Interviewer: The target is a bacterial DUF2442 domain-containing protein: MPKSVEYYLSKGFDSKMAEYFASGRKKILSVQPKHDFSLLLSFDNGEKRIFDMKPFLKKDTVFEQFSNFDDFKRVYIDSDHCVCWDKNPQIDSETNWNNKVDLSPDVCYVESLPVTGQ

The starting binder is a nanobody of 118 residues: EVKLVESGGGLVQPGGSLRLSCAASGFTFIGSILGWYRQTPGKQRDLVADIIGRDDTIYGDSVKGRFTISRDNTKNTVYLQMNSLKPEDTAVYYCAALNEAESIGYYWGQGTQVTVSS

In silico complex, binder last:
């Protein structure tokens, strides 16, 4: 049985995370970078959502280096269904774990907005 | 300062068992997703298990039925019980934490080596 929103609230999650977990965790299938520094995400439940990266591309974050589109556009989905970038595109993140910057599907879903499409 | 400190790794024969521990401090442990990841030699990081709350868990396909993740919120500690170990379980095991209210990225430990060899 899926747990309730009340269950996750009692475990210390805020309302956004609690509602998300109660609805079931999602996996990301694809990502498309946009020129306004948002990401169009497709999830395994059929939803498409827009994740606005602008607030996180600020100084003193690991994402700051992707504040130009040439770097931002190199985003990909890894085998764990995470949104990823390579810090140095000449380094193989499969053998140098420190070269990867990533976001979990959970954060991507919770911090994104639904796309109303035809 | 966030700290995640793994322990319990070592050398074990195939079919054996190990229990990993990860002591956590410097972030709000309650309300966090906790997990174990591993990096096998020459390959990318894989999710081994994560846990939301007390018993809402996800396991990697290769470890289902053999590994059990658990948490003790009174000790700020997450555990991985590994049974029926195989040579392909040889890896560095990393403790991970995600608290969406505090960070959009994961907190990571330094890792503990598990070696399964006859």
């Amino acid at each position: 049985m899926p747990k309730s929103v009340e269950y996750y609230l009692s475990k210390g999650f805020d309302s956004k995370m609690a509602e998300y977990f109660a609805s079931g965790r999602k996996k990301i299938l694809s990502v498309q970078p946009k020129h306004d520094f948002s990401l169009l995400l497709s999830f395994d439940n059929g939803e498409k959502r827009i994740f606005d990266m602008k607030p996180f591309l600020k100084k003193d974050t690991v994402f700051e280096q992707f504040s130009n589109f040439d770097d931002f556009k190199r985003v990909y989905i890894d085998s764990d269904h995470c949104v990823c970038w390579d810090k140095n595109p000449q380094i193989d993140s499969e053998t140098n774990w420190n070269n990867k910057v990533d976001l979990s599907p959970d954060v991507c879903y919770v911090e994104s907005l639904p796309v109303t499409g035809q | 300062e966030v700290k995640l400190v793994e322990s319990g790794g070592g050398l074990v024969q195939p079919g054996g068992s190990l229990r990993l521990s990860c002591a956590a401090s410097g972030f709000t442990f309650i309300g966090s997703i906790l997990g174990w990841y591993r990096q096998t030699p020459g390959k990318q990081r894989d999710l081994v298990a994560d846990i939301i709350g007390r018993d809402d868990t996800i396991y990697g396909d290769s470890v289902k039925g053999r590994f059990t993740i658990s948490r003790d919120n009174t000790k700020n500690t997450v555990y991985l019980q590994m049974n029926s170990l195989k040579p392909e379980d040889t890896a560095v095991y990393y403790c991970a934490a995600l608290n969406e209210a505090e960070s959009i990225g994961y907190y990571w430990g330094q890792g503990t080596q598990v070696t399964v060899s006859s």

With residues numbered sequentially along each chain, where does the nanobody sit?

Designer: Its CDR1 and CDR2 loops meet the target's aromatic Y8, F13 and F21, along with Y7, K11 and R25. CDR3 covers a hydrophobic patch made of target F56, F63, L103 and V107, and the framework gathers around target W97. All the structures and outcomes here are computed, with no measurement behind them.

Interviewer: Tell me if G31->W, in CDR1, compromises binding.

Designer: Yes, predicted binding is severely compromised. Binder G31 makes a backbone-to-backbone hydrogen bond with target K11, and with tryptophan there the nanobody cannot be placed reliably on the target. Glycine may allow a close approach that a bulky ring prevents, though there is no dependable structure to confirm that. The starting design remains the running best.

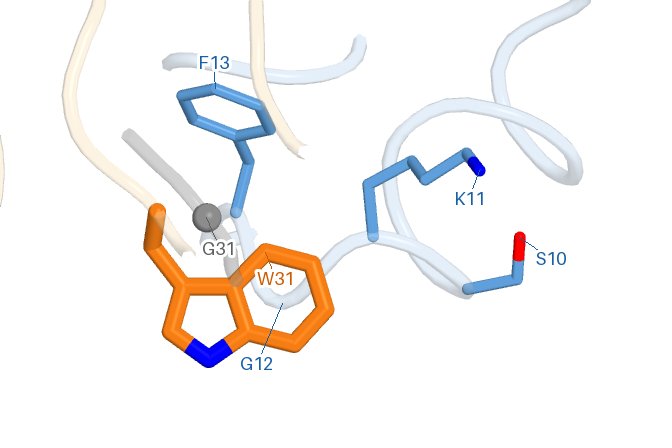
G31->W is shown near target S10, K11, G12 and F13, with the old residue in gray, the new side chain in orange and the target's residues in blue. Only one of the repeated predictions is pictured each time, with dashes for its possible hydrogen bonds; the text follows the consensus of the predictions, so the two can differ.

Interviewer: Is the R54->D candidate, in CDR2, a poorer binder than the running best?

Designer: No, it is predicted to be a far better binder. The arginine offers only a backbone hydrogen bond to target Y7. Aspartate keeps that bond, lies against target K11 and forms a salt bridge with it. Replacing a positive charge with a negative one beside a lysine probably explains the gain. This mutation is carried forward.

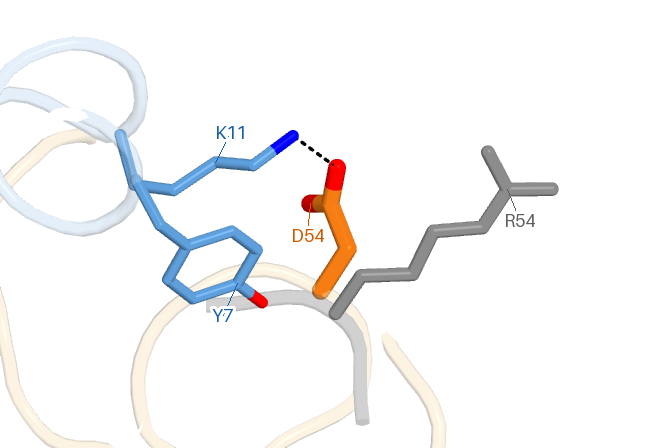
R54->D is shown with target Y7 and K11.

Interviewer: Does D50->A, in the same loop, push affinity up or down?

Designer: Down, by the prediction. Binder D50 forms a salt bridge with target R25, whereas alanine has no lasting contact with the target. Binder D56 also stops resting against target Y8, and binder Y106 against target D102. The missing charge pair is the likeliest cause, and D50 stays.

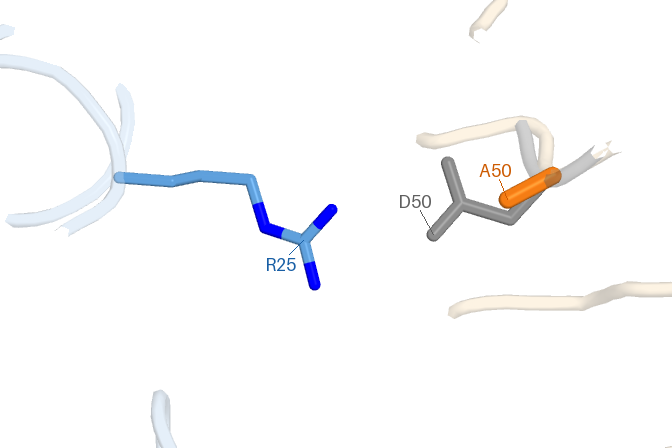
D50->A is shown beside target R25.

Interviewer: In CDR3, is the effect of E100->Y on affinity positive, negative or null?

Designer: The computed effect is negative. Binder E100 lies near the target's acidic D14 and E111, which looks unfavorable, but in the running best it also has a salt bridge with target K16. Tyrosine preserves the contact with target M17 and V107 while removing both the repulsion and the bridge. That suggests the bridge is worth more than the nearby acids cost. The glutamate is kept.

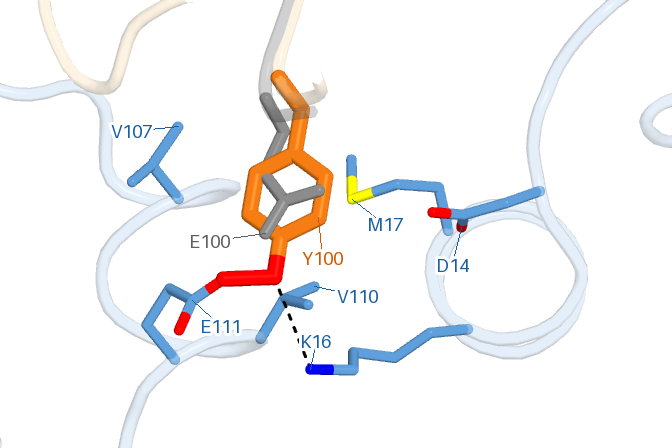
E100->Y is shown among target D14, K16, M17, V107, V110 and E111.

Interviewer: Compared with the running best, does D55->G in CDR2 improve binding?

Designer: No, predicted binding is on a par. Binder D55 has a salt bridge with target K3 and hydrogen bonds to target Y7 through both backbone and side chain. Glycine merely grazes Y7. The contacts don't explain why giving up so much costs so little. The running best is unchanged.

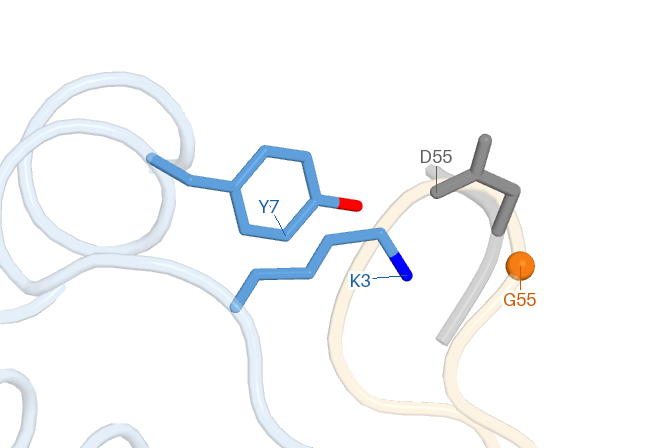
D55->G is shown with target K3 and Y7.

Interviewer: Does I33->L, in CDR1, compromise binding?

Designer: No, binding is expected to stay intact. Isoleucine rests against target F13 and F21. Leucine holds on to F21 alone, and binder Y106 loses contact with target D102. The two side chains are equally large and similarly hydrophobic, which may be why the exchange is tolerated. With no gain, I33 stays.

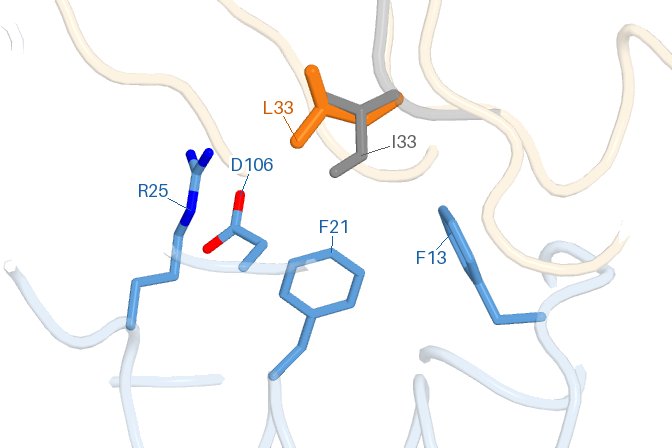
I33->L is shown near target F13, F21, R25 and D106.

Interviewer: Is the D50->R candidate a poorer binder than the running best?

Designer: Yes, it is modelled as a poorer binder. The new arginine touches target R25, but it puts like charges together where there was a salt bridge. Binder I104 gains a backbone hydrogen bond with target S104, while binder I58, L98 and Y106 come away from target R25, V107 and D102, respectively. As with alanine, losing the acidic partner for R25 seems to be the problem. The mutation is dropped.

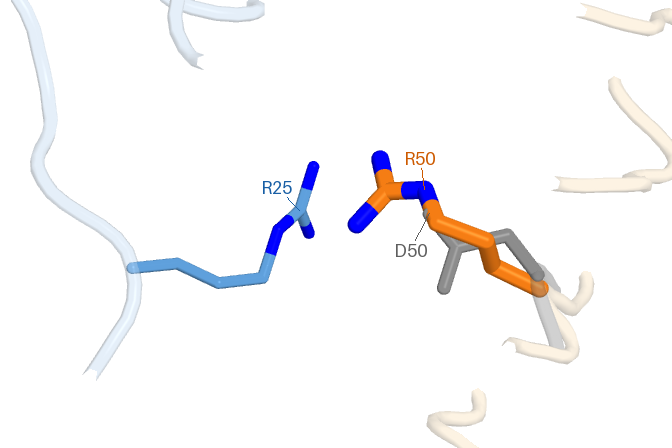
D50->R is shown beside target R25.

Interviewer: Which way does I58->N, in CDR2, push affinity?

Designer: Predicted affinity goes up. Isoleucine leans on target R25, while asparagine hardly reaches it, so the contacts alone don't account for the gain. A polar side chain may simply suit the surroundings of a charged arginine better than a hydrophobic one. The running best now carries R54->D+I58->N.

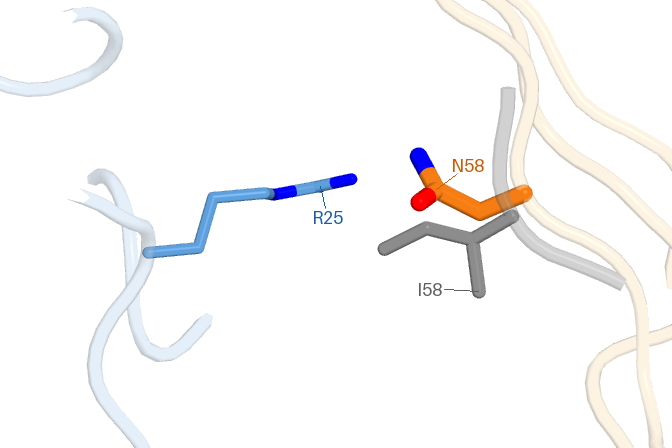
I58->N is shown with target R25.

Interviewer: Is the effect of D56->L, also in CDR2, positive, negative or null?

Designer: Negative for predicted affinity. Binder D56 makes a hydrogen bond with target Y8. Leucine can sit against that tyrosine, but its side chain cannot accept a hydrogen bond. Binder D55 also loses its backbone bond to target Y7, though that bond goes at no clear cost in D55->G, so the one to Y8 is the more probable cause. D56 is retained.

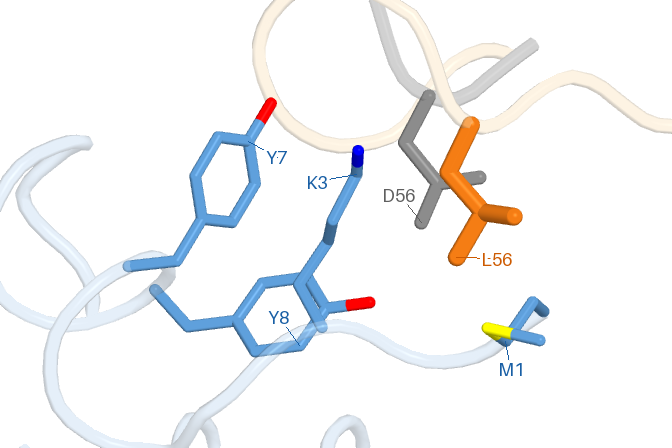
D56->L is shown near target M1, K3, Y7 and Y8.

Interviewer: Against the running best, does the CDR3 mutation Y106->S improve binding?

Designer: No, computed binding is about level. The tyrosine lies against target D102 and S104, and serine makes no consistent contact. Elsewhere, binder D46 comes near the like charge of target D80, and binder E100 leaves target V107. The aromatic ring apparently contributes little here. The serine is not carried forward.

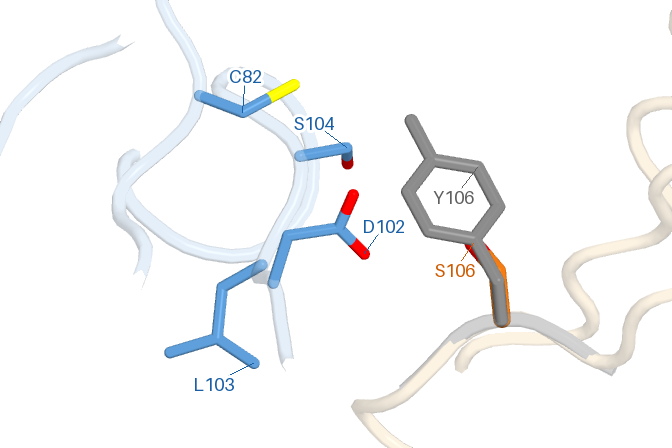
Y106->S is shown with target C82, D102, L103 and S104.

Interviewer: Tell me if the neighboring G105->Y compromises binding.

Designer: No, predicted binding holds about steady. Glycine only brushes target F63 and D102, whereas tyrosine settles against target V62 and F63. Binder I104 gains contact with target E111 but loses target M53, and binder E100 and Y106 part from target V107 and D102, respectively. The gains and losses may cancel. The running best keeps G105.

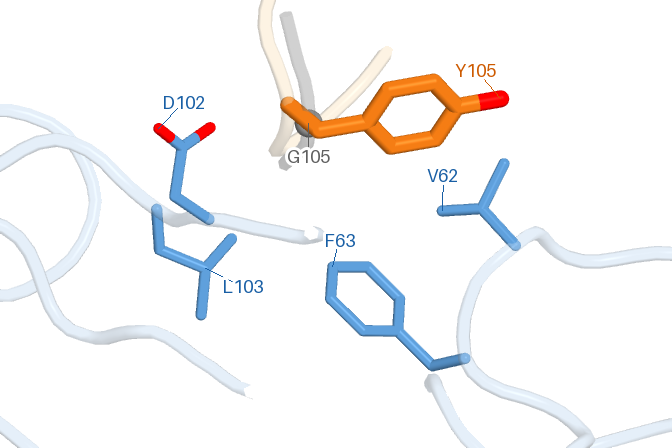
G105->Y is shown near target V62, F63, D102 and L103.

Interviewer: Is the Y106->R candidate a poorer binder than the running best?

Designer: No, it is predicted to be a better one. Where tyrosine simply rests against target D102 and S104, arginine forms a salt bridge with D102. The gain comes even though binder R45 loses its bridges to target D78 and D80, and binder E100 its contact with target V107. Since serine makes little difference at this position, the benefit probably comes from adding the positive charge and not from removing the ring. The running best becomes R54->D+I58->N+Y106->R.

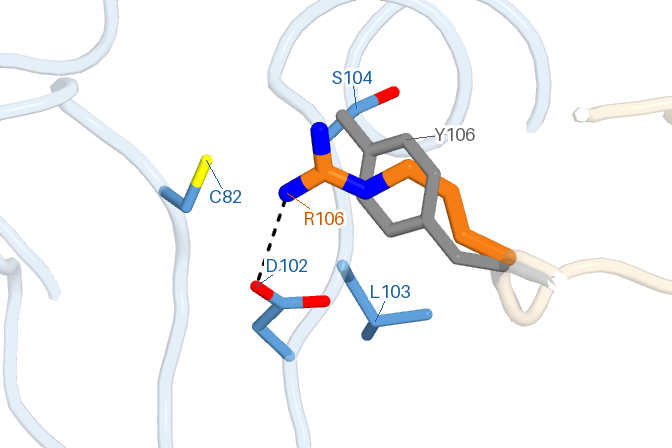
Y106->R is shown with target C82, D102, L103 and S104.

Interviewer: Does D50->Y move affinity up or down?

Designer: Sharply down, in the prediction. The salt bridge to target R25 disappears, and tyrosine makes only glancing contact with that arginine. Binder D56 and L98 no longer nestle against target Y8 and V107, respectively. Binder E100 moves away from target D14, hydrogen bonds to target S104 and meets the like-charged target D106. Alanine, arginine and tyrosine all forfeit the same bridge, and the ring's bulk may add to the damage here. D50 stays.

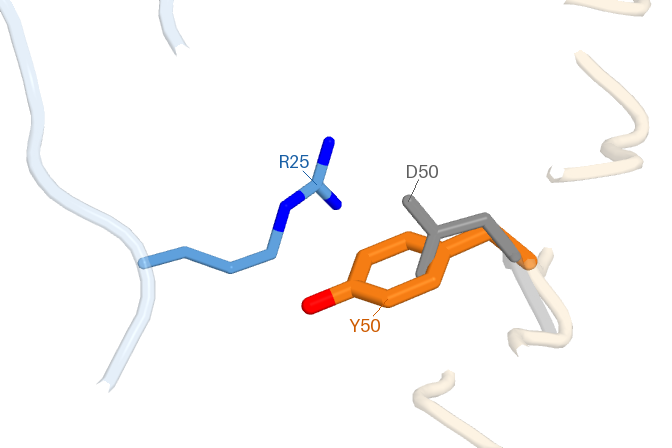
D50->Y is shown beside target R25.

Interviewer: On the current running best, is the effect of I33->L positive, negative or null?

Designer: The predicted effect is again essentially null. Isoleucine sits against target F13 and F21, while this time leucine only skims target F13, R25 and D106. Meanwhile binder Q44 gains contact with target S79, and binder R45 recovers its salt bridge to target D78. Together, the two leucine candidates suggest that the exact fit at position 33 is not critical. Isoleucine remains.

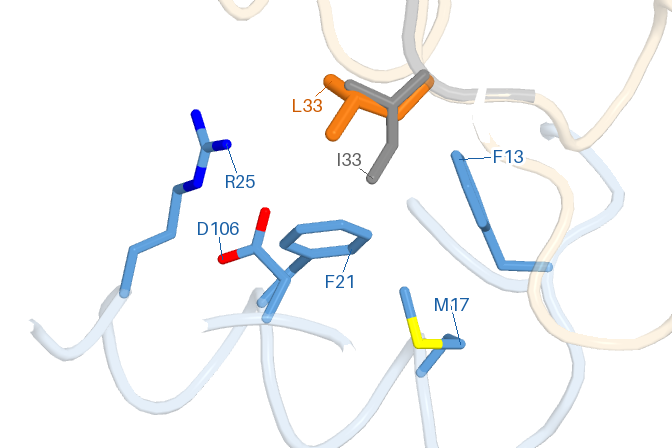
I33->L is shown among target F13, M17, F21, R25 and D106.

Interviewer: Does I104->Y, in CDR3, bind better than the running best?

Designer: No, modelled binding declines. Binder I104 fits into the hydrophobic patch of target F56, F63, L103 and V107. Tyrosine keeps F56 and reaches target E111, but loses the rest. A branched aliphatic side chain seems to match this patch better than a longer, flat one with a polar tip. I104 is kept.

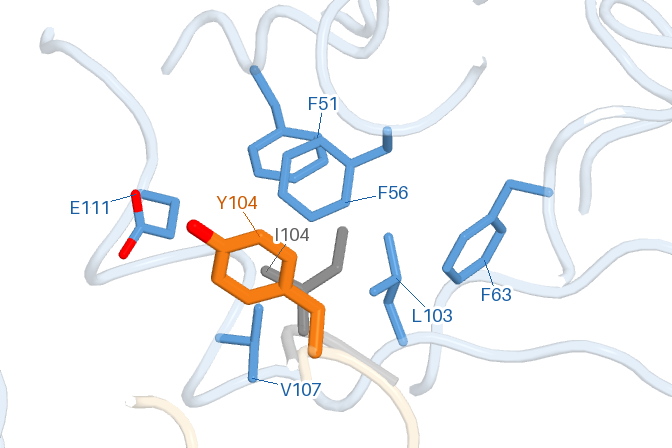
I104->Y is shown among target F51, F56, F63, L103, V107 and E111.

Interviewer: Does G105->D compromise binding?

Designer: No, binding is predicted to be much the same. Glycine has only a faint contact with target F63, and aspartate lies against both V62 and F63 of the target. Tyrosine reaches the same residues with no net benefit either, so this position appears tolerant, and extra contact there seems to earn little. The running best is unchanged.

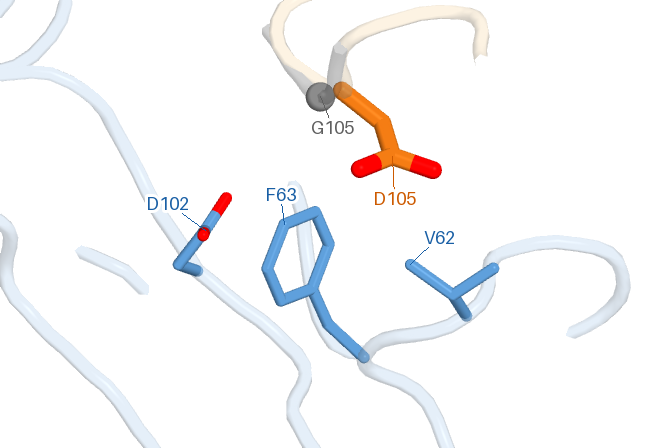
G105->D is shown near target V62, F63 and D102.

Interviewer: Which design is the best overall?

Designer: The one carrying R54->D+I58->N+Y106->R, which has a confidently modelled interface and is predicted to bind far better than the start. Its sequence is: EVKLVESGGGLVQPGGSLRLSCAASGFTFIGSILGWYRQTPGKQRDLVADIIGDDDTNYGDSVKGRFTISRDNTKNTVYLQMNSLKPEDTAVYYCAALNEAESIGRYWGQGTQVTVSS

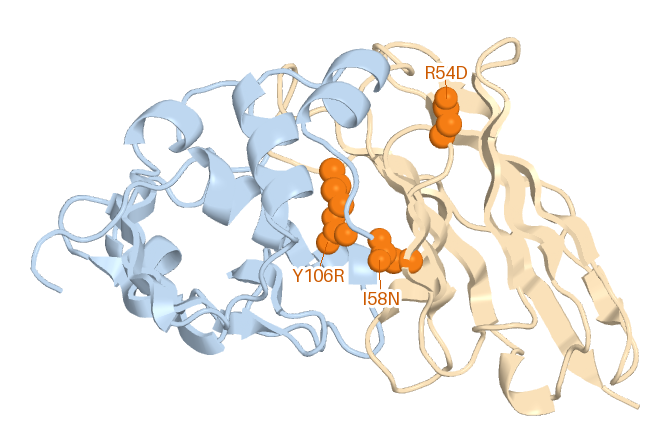
The whole final complex is shown with the target in pale blue, the binder in pale orange and the side chains that differ from the start as orange spheres.

Interviewer: What does this target want from a binder?

Designer: The predictions favor matched charges around a hydrophobic contact surface. In CDR2, that means aspartate at 54 for target K11, aspartate at 50 for target R25 and aspartate at 56 to hydrogen bond with target Y8, with polar asparagine preferred to isoleucine at 58. In CDR3, they favor glutamate at 100 for target K16, arginine at 106 for target D102 and isoleucine at 104 for the hydrophobic patch. Binder I52, L98 and the framework residues around target W97 also form part of the modelled interface, though no candidate tests them.

Binder positions 33, 55 and 105 tolerate the substitutions tried, so a visible contact is not always a valuable one. The predictions argue against removing the acids at 50, 56 or 100, against arginine at 54 beside the target's lysine, and against bulky aromatic rings in place of I104 or, above all, G31 and D50.